The target is bacterial thioredoxin.

Target sequence: MGANTVAVTDATFKDQVLESNGPVLVDFWATWCGPCRMIAPVLEEIARDHSDKLTVAKVDVDENPGVARDYKIMSIPTMMLFENGKPTKTIVGVKGKAALMRDLDSVLGTNA

Starting minibinder sequence: QSLEEMLEGDPAIFAEALHRIARRKPGDAWLLANEGGSYEIHFKDRPELNRYFDSFEEARAFAKRLLREVERDEQ

Computed backbone of the complex, before any changes:
């Protein structure tokens, strides 16, 4: 787990994601998922560079089957953007930073 | 909302259908979306059955075959 992302669990999801004061990008991942590890450094960069606009959270689907089931997560990596406690965007699969930034434009702005 | 219709959907919808199909045989399945457009289907608790696909079309074809197999066994 990187320095700029936060681990979220079934027990903390409500407080850390649903009741967050700002947008949260949730990365659903697992330790055995090769492509999940490929996206992790990209997510750390985004979290570091945009910490004033976005929180990046990580949910291990093996350790947290409750949240994964609640949001019907059966493909990984899956990143889900939460705004005001509700999912507003779902991003499936590995993407480069530029493509991911385009997907997150609504909360980051390309020139911010 | 049929499983057949879901298998024609995008990767998220496809993965949900795949999970429902594989639930009892051989078990929980996860779709892994690799960089470059390849995919893997991983079976929880049965990693020896994991499959790699060069394209989503091949993953979809596999899931359709699995669905037919499951439906035959249930009837």
């Amino acid at each position: 787990m990187g320095a700029n992302t936060v681990a979220v669990t079934d027990a903390t999801f409500k407080d850390q994601v649903l009741e967050s004061n700002g947008p949260v990008l949730v990365d659903f991942w697992a330790t055995w998922c090769g492509p999940c590890r490929m996206i992790a450094p990209v997510l750390e960069e985004i979290a570091r560079d945009h910490s004033d606009k976005l929180t990046v959270a990580k949910v291990d689907v093996d350790e947290n089957p409750g949240v994964a089931r609640d949001y019907k997560i059966m493909s990984i990596p899956t990143m889900m953007l939460f705004e005001n406690g509700k999912p507003t965007k779902t991003i499936v699969g590995v993407k480069g930073k530029a493509a991911l930034m385009r997907d997150l434009d609504s909360v980051l702005g390309t020139n911010a | 909302q049929s499983l057949e219709e879901m298998l024609e959907g995008d990767p998220a919808i496809f993965a949900e259908a795949l999970h429902r199909i594989a639930r009892r045989k051989p078990g929980d399945a996860w779709l892994l979306a690799n960089e470059g457009g390849s995919y893997e289907i991983h079976f929880k608790d049965r990693p020896e059955l994991n499959r790699y696909f060069d394209s989503f079309e091949e993953a979809r074809a596999f899931a359709k075959r699995l669905l037919r197999e499951v439906e035959r066994d249930e009837q």

All structures and binding effects described here are computed predictions, and none has been measured.

The first mutant makes the replacements N34T and K44F in the binder, and it ranks lower than the starting design. N34, on the binder's first strand, originally rests against target P35, while K44, in a loop, only grazes target D62. Threonine brings a branch close to the backbone, and phenylalanine removes a positive charge near an acidic residue. Either could be unfavorable, but the mutant cannot be placed reliably on the target, so its new contacts are unknown.

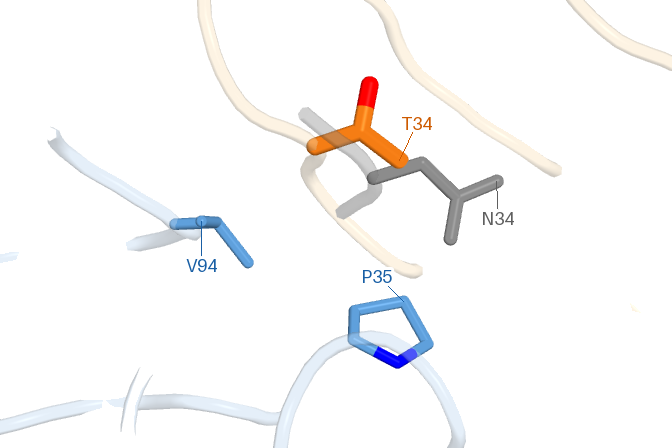
Binder N34T beside target P35 and V94, with the old side chain in gray, the new one in orange and the target's residues in blue. The close-ups each come from a single predicted structure, whose polar contacts are dashed; the description keeps to bonds found in a majority of the models.

H19R, made alone, is predicted to impair binding. The histidine sits on the binder's second helix and leans against target M74. No dependable bound structure emerges with arginine, but a compact ring may cover the methionine better than a long, charged side chain does.

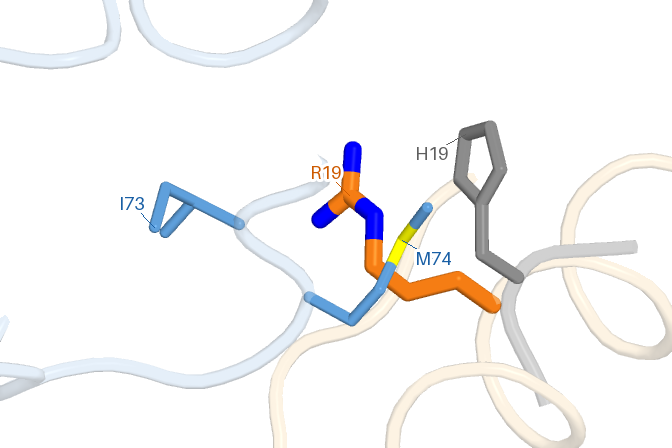
Binder H19R with target I73 and M74.

With L31F and L32V, predicted affinity falls. Both positions lie on the first strand. Binder L31 forms backbone hydrogen bonds with target M74, S75 and I76 and also rests on S75, while binder L32 nestles against target W32, C33, P35 and I76. The mutant's placement is uncertain. Since both replacements are hydrophobic, the result suggests that shape matters at one or both positions.

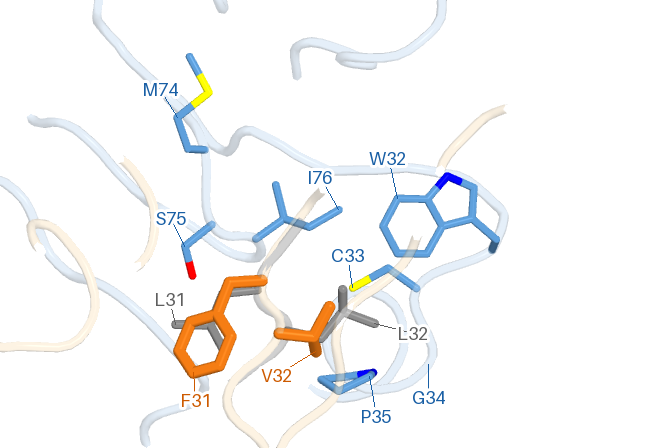
Binder L31F and L32V among target W32, C33, G34, P35, M74, S75 and I76.

Combining W30Y with H42W gives a mutant that is inferior by the score. Binder W30, on the first strand, spreads across a hydrophobic patch of target W32, V61, I73, M74 and I76. Binder H42, on the second strand, also meets target W32. Tyrosine may cover less of the patch, and the new tryptophan may crowd its edge, though there is no trustworthy pose to check either idea against.

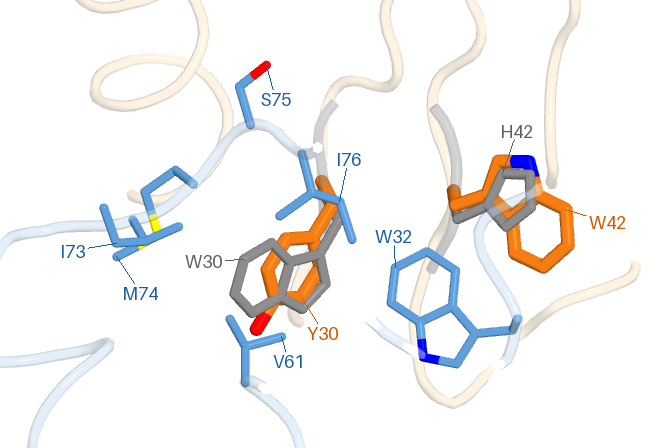
Binder W30Y and H42W with target W32, V61, I73, M74, S75 and I76.

L31E and L32K together rank lower than the start. They put charges where the binder's leucines lay against target S75 and the largely nonpolar surface around target P35 and I76. The new contacts are unresolved, but burying charged groups means stripping away their water, a cost this surface probably cannot repay.

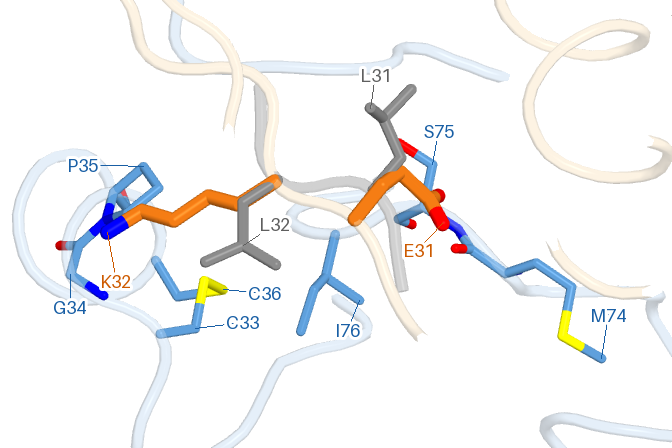
Binder L31E and L32K, laid onto the earlier design's pose, near target C33 to C36 and M74 to I76.

A15W paired with A33F is predicted to impair binding. Binder A15, on the second helix, fits against target M74 and S75, and binder A33, on the first strand, shares a backbone hydrogen bond with target I76. The mutant has no clear binding arrangement. Each replacement turns a methyl group into a large aromatic side chain, and one or both may lack the room.

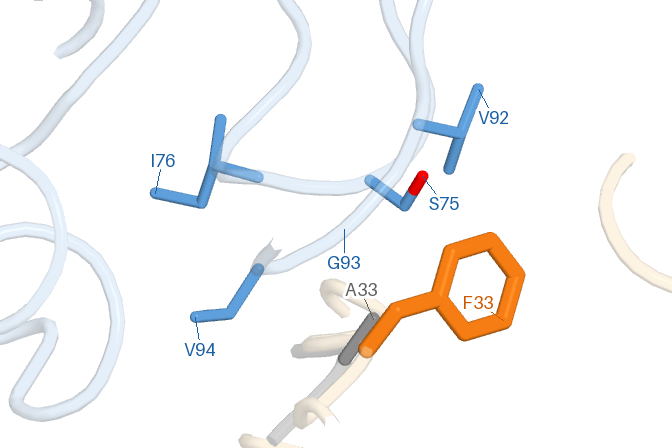
Binder A33F with target S75, I76, V92, G93 and V94.

The next mutant carries A15F and A29I, and its predicted affinity falls. Binder A29, on the first strand, has only a glancing contact with target M74, the residue that binder A15 also meets. Enlarging both alanines could hold the binder away from that methionine. This remains an inference, since the resulting complex is too uncertain to read.

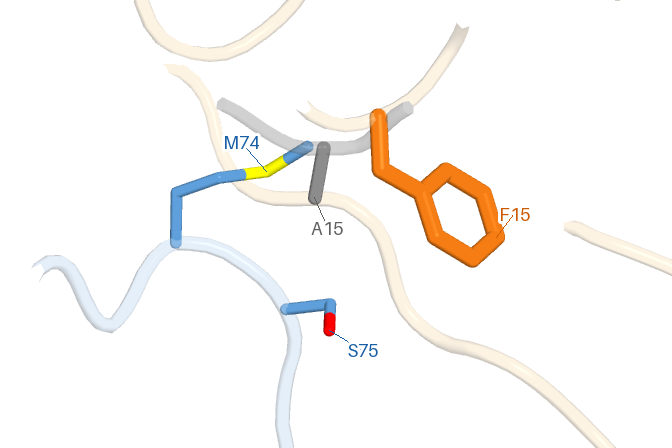
Binder A15F beside target M74 and S75.

W30Y with L32A is inferior to the starting design by the score. The original binder side chains both touch target W32 and I76, and between them they reach from target P35 to M74. Shrinking both probably leaves hydrophobic surface uncovered, although the prediction does not settle on a pose.

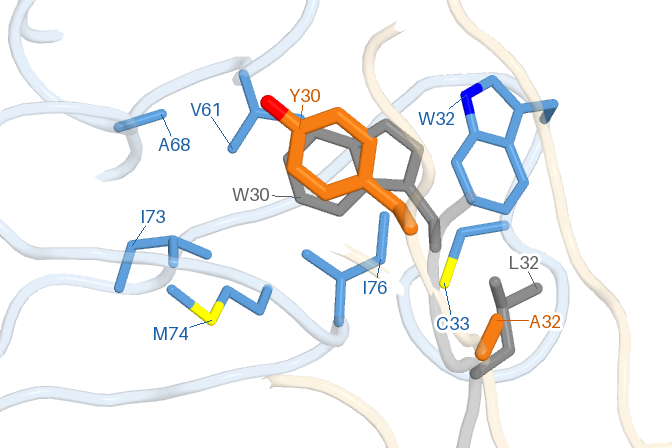
Binder W30Y and L32A with target W32, C33, V61, A68, I73, M74 and I76.

When W30Y is joined by K44N, the design ranks lower. Tyrosine offers the patch around target V61 and I73 a smaller ring with a polar hydroxyl, and asparagine removes the positive charge near target D62. The new contacts cannot be established, and the effects of the two replacements cannot be separated.

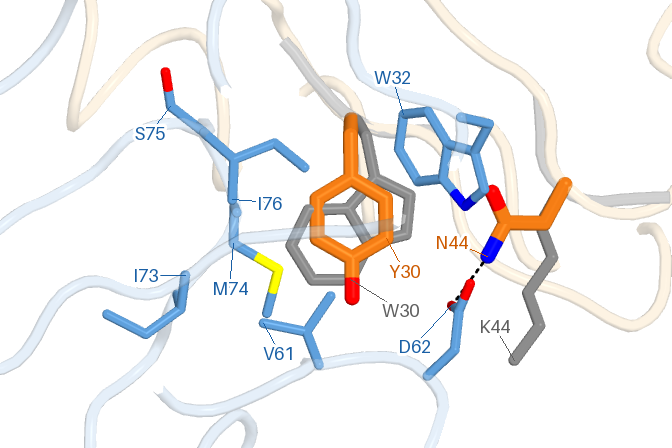
Binder W30Y and K44N with target W32, V61, D62 and I73 to I76.

W30H and L32P, made together, are predicted to impair binding. Histidine is smaller and more polar than the tryptophan that covered the target's hydrophobic patch. Proline restricts the backbone and could distort the strand between binder L31 and A33, both of which hydrogen-bond to target I76. How this mutant would sit on the target is unclear.

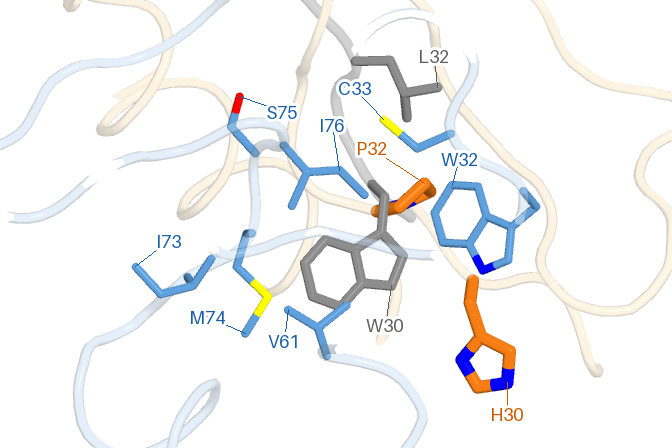
Binder W30H and L32P, laid onto the earlier design's pose, with target W32, C33, V61 and I73 to I76.

With L32F alone, predicted affinity falls. This mutant isolates the binder leucine that lies against target W32, C33, P35 and I76. Phenylalanine is also nonpolar, yet it yields no reliable complex. The likely lesson is that a broad, rigid ring fits this spot less well than leucine's branched tip.

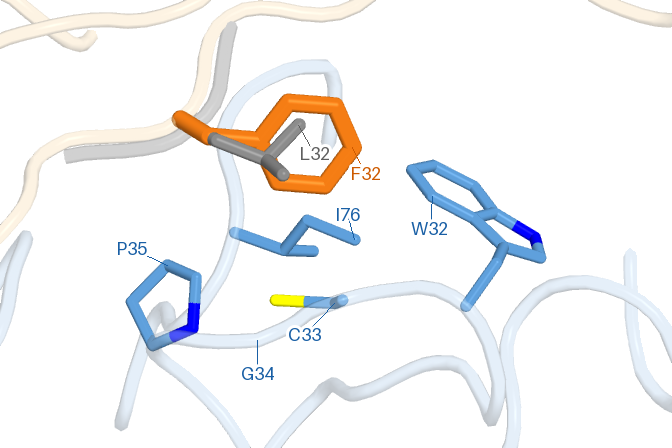
Binder L32F, laid onto the earlier design's pose, with target W32, C33, G34, P35 and I76.

A mutant bearing H19R and L32A ranks lower than the start. It changes the binder's contact with target M74 and trims away most of the side chain that reached target C33 and P35. Its bound geometry is undetermined, and because H19R is already unfavorable alone, it says little about the alanine's own effect.

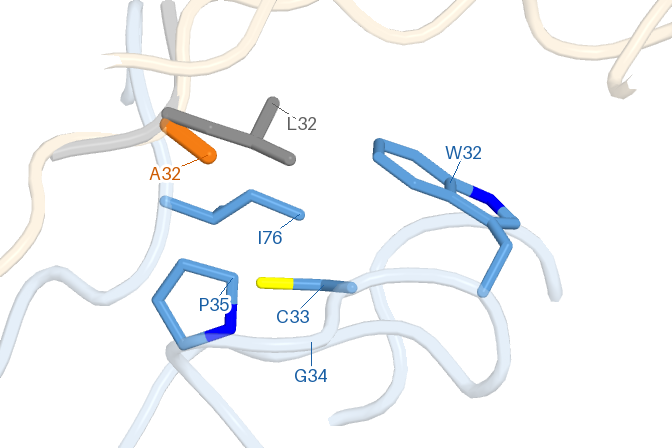
Binder L32A with target W32, C33, G34, P35 and I76.

H19K plus W30L is inferior by the score, leaving the starting design as the running best. Both original binder residues set a ring against target M74. A flexible lysine and a smaller leucine may be unable to reproduce those flat surfaces, though their actual contacts cannot be predicted with confidence.

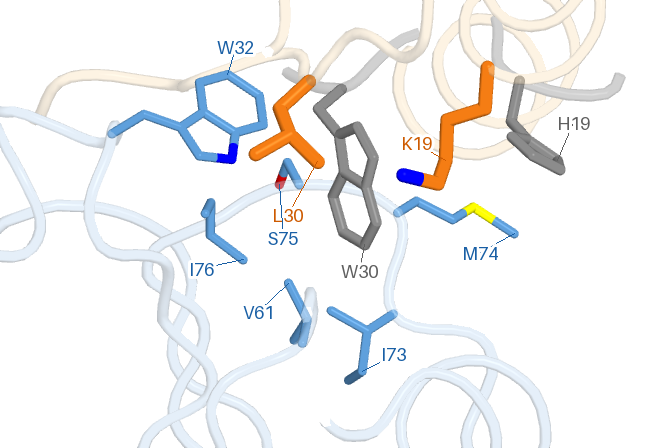
Binder H19K and W30L with target W32, V61 and I73 to I76.

With A12M and A33V, predicted affinity rises sharply, and this mutant becomes the running best. On the binder's second helix, A12 only brushed target V92, whereas M12 lies against both T90 and V92 on a target strand. Binder V33 keeps the backbone hydrogen bond with target I76, adds one with target V94, and fits against target V92 and G93.

Methionine's flexible length plausibly bridges a gap that alanine could not. Valine favors an extended backbone and may steady the strand for further pairing while adding modest hydrophobic bulk. Both residues gain contacts, so neither can take sole credit, and both are carried forward.

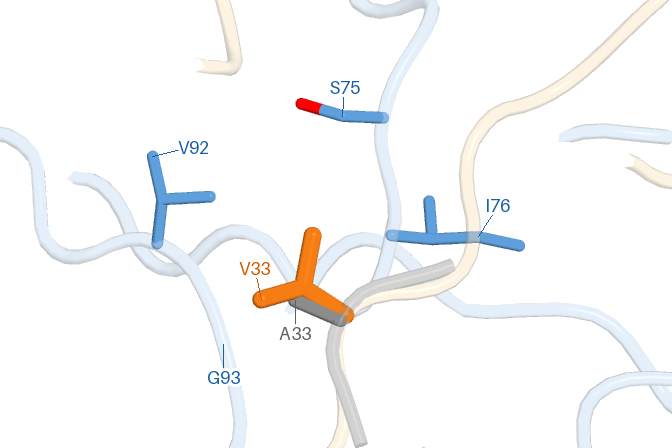
Binder A33V with target S75, I76, V92 and G93.

D73A, added to this new running best, ranks lower and is dropped. The position lies on the binder's third helix, where neither aspartate nor alanine keeps a lasting contact with the target. The contacts do not explain the result.

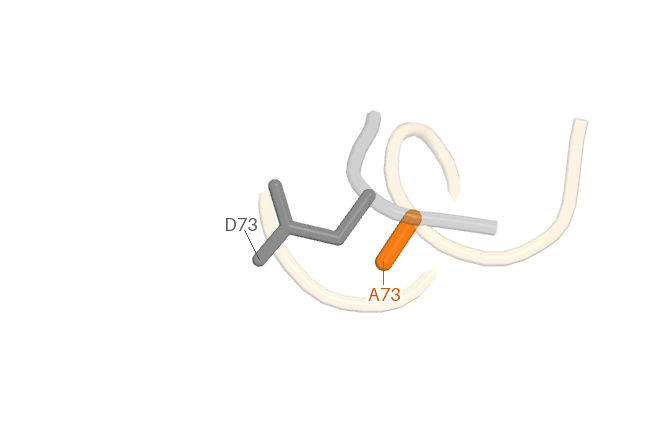
Binder D73A, with no target residue close enough to be drawn.

H19R combined with F56L is predicted to impair binding greatly, and neither is kept. Binder R19 still touches target M74 and gains a hydrogen bond to the backbone of target I73, while binder W30 picks up a contact with target S75. However, binder M12 loses target T90, and binder A15 loses target S75. Position 56, on the binder's third helix, has no persistent target contact before or after.

Arginine may nudge the second helix out of place, and the smaller leucine might disturb the binder's own packing. H19R was unfavorable alone in the starting design, which makes it a suspect, but its share of this larger drop is unknown. An added hydrogen bond does not guarantee a better design.

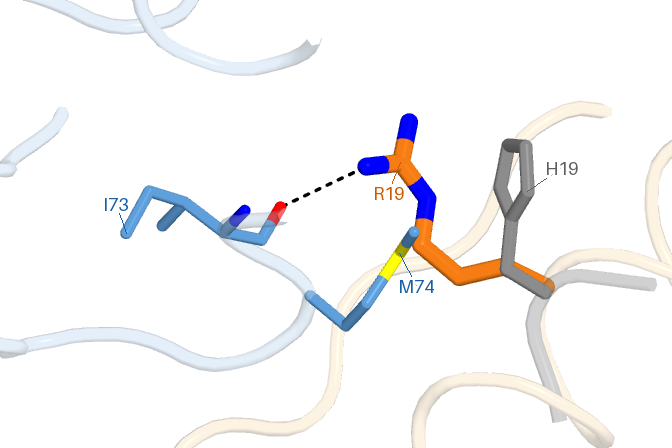
Binder H19R beside target I73 and M74.

The single replacement P26F is superior by the score, and it joins M12 and V33 in the running best. It sits in a binder loop ahead of the first strand, and neither proline nor phenylalanine consistently touches the target. An effect on the loop's shape or packing is possible, but the contacts offer no explanation.

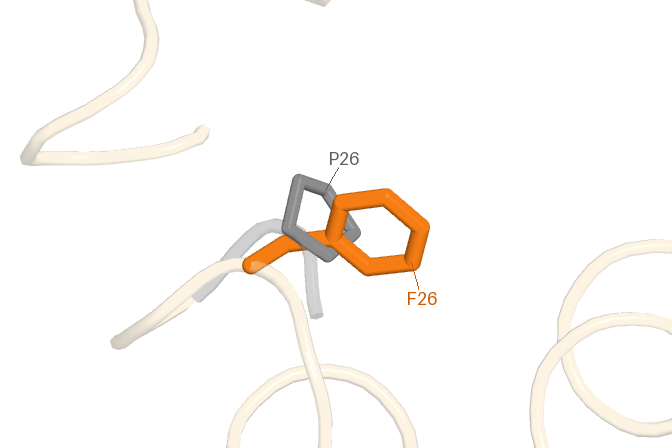
Binder P26F, with no target residue near enough to show.

G9E leaves predicted affinity essentially unchanged, so the running best keeps its glycine. Neither residue at this binder loop position engages the target steadily, which is consistent with the site tolerating an added side chain and charge.

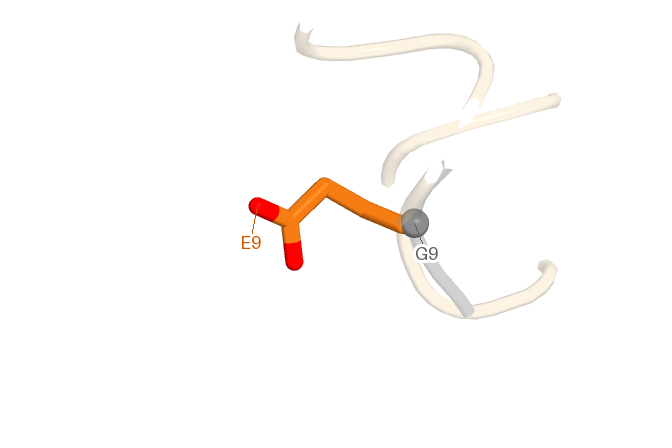
Binder G9E, with no target residue within drawing range.

The best design overall carries A12M, P26F and A33V. It ranks far higher than the start, and its interface is predicted with confidence.

Final minibinder sequence: QSLEEMLEGDPMIFAEALHRIARRKFGDAWLLVNEGGSYEIHFKDRPELNRYFDSFEEARAFAKRLLREVERDEQ

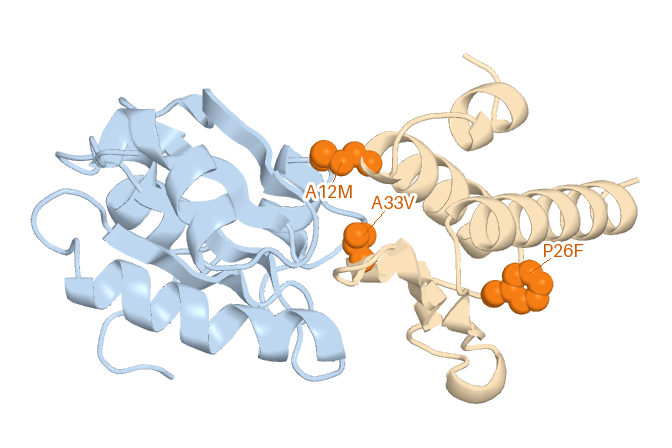
The whole final complex, with the target in pale blue, the binder in pale orange and the side chains changed by A12M, P26F and A33V as orange spheres.

Against this thioredoxin, the predictions favor a binder strand that pairs with the target's backbone and carries closely fitting hydrophobic side chains. Binder L31 hydrogen-bonds with target M74 and I76, and a small, branched valine at binder position 33 pairs with target I76 and V94. Position 30 appears to need a broad aromatic ring, with tryptophan covering target W32, V61, I73, M74 and I76, although it was never replaced alone. Position 32 favors leucine against target W32, C33, P35 and I76.

On the binder's second helix, the favored combination is a long, flexible methionine at 12 reaching target T90 and V92, a small alanine at 15 against target M74 and S75, and histidine at 19 beside target M74. Polar residues line the rim: binder N34, E35 and H42 meet target P35, V94 and W32, respectively, and binder K44 forms a salt bridge with target D62 in the final model.

The clearest replacements to avoid at the interface are arginine at binder position 19 and phenylalanine at 32, each unfavorable alone. Paired replacements also argue, less directly, against shrinking W30 or L32, putting charges at 31 and 32 or proline at 32, placing large aromatics at 15 and 33, and removing the charge at 44. Away from the interface, the predictions favor phenylalanine at 26 and keeping aspartate at 73, for reasons the contacts do not reveal.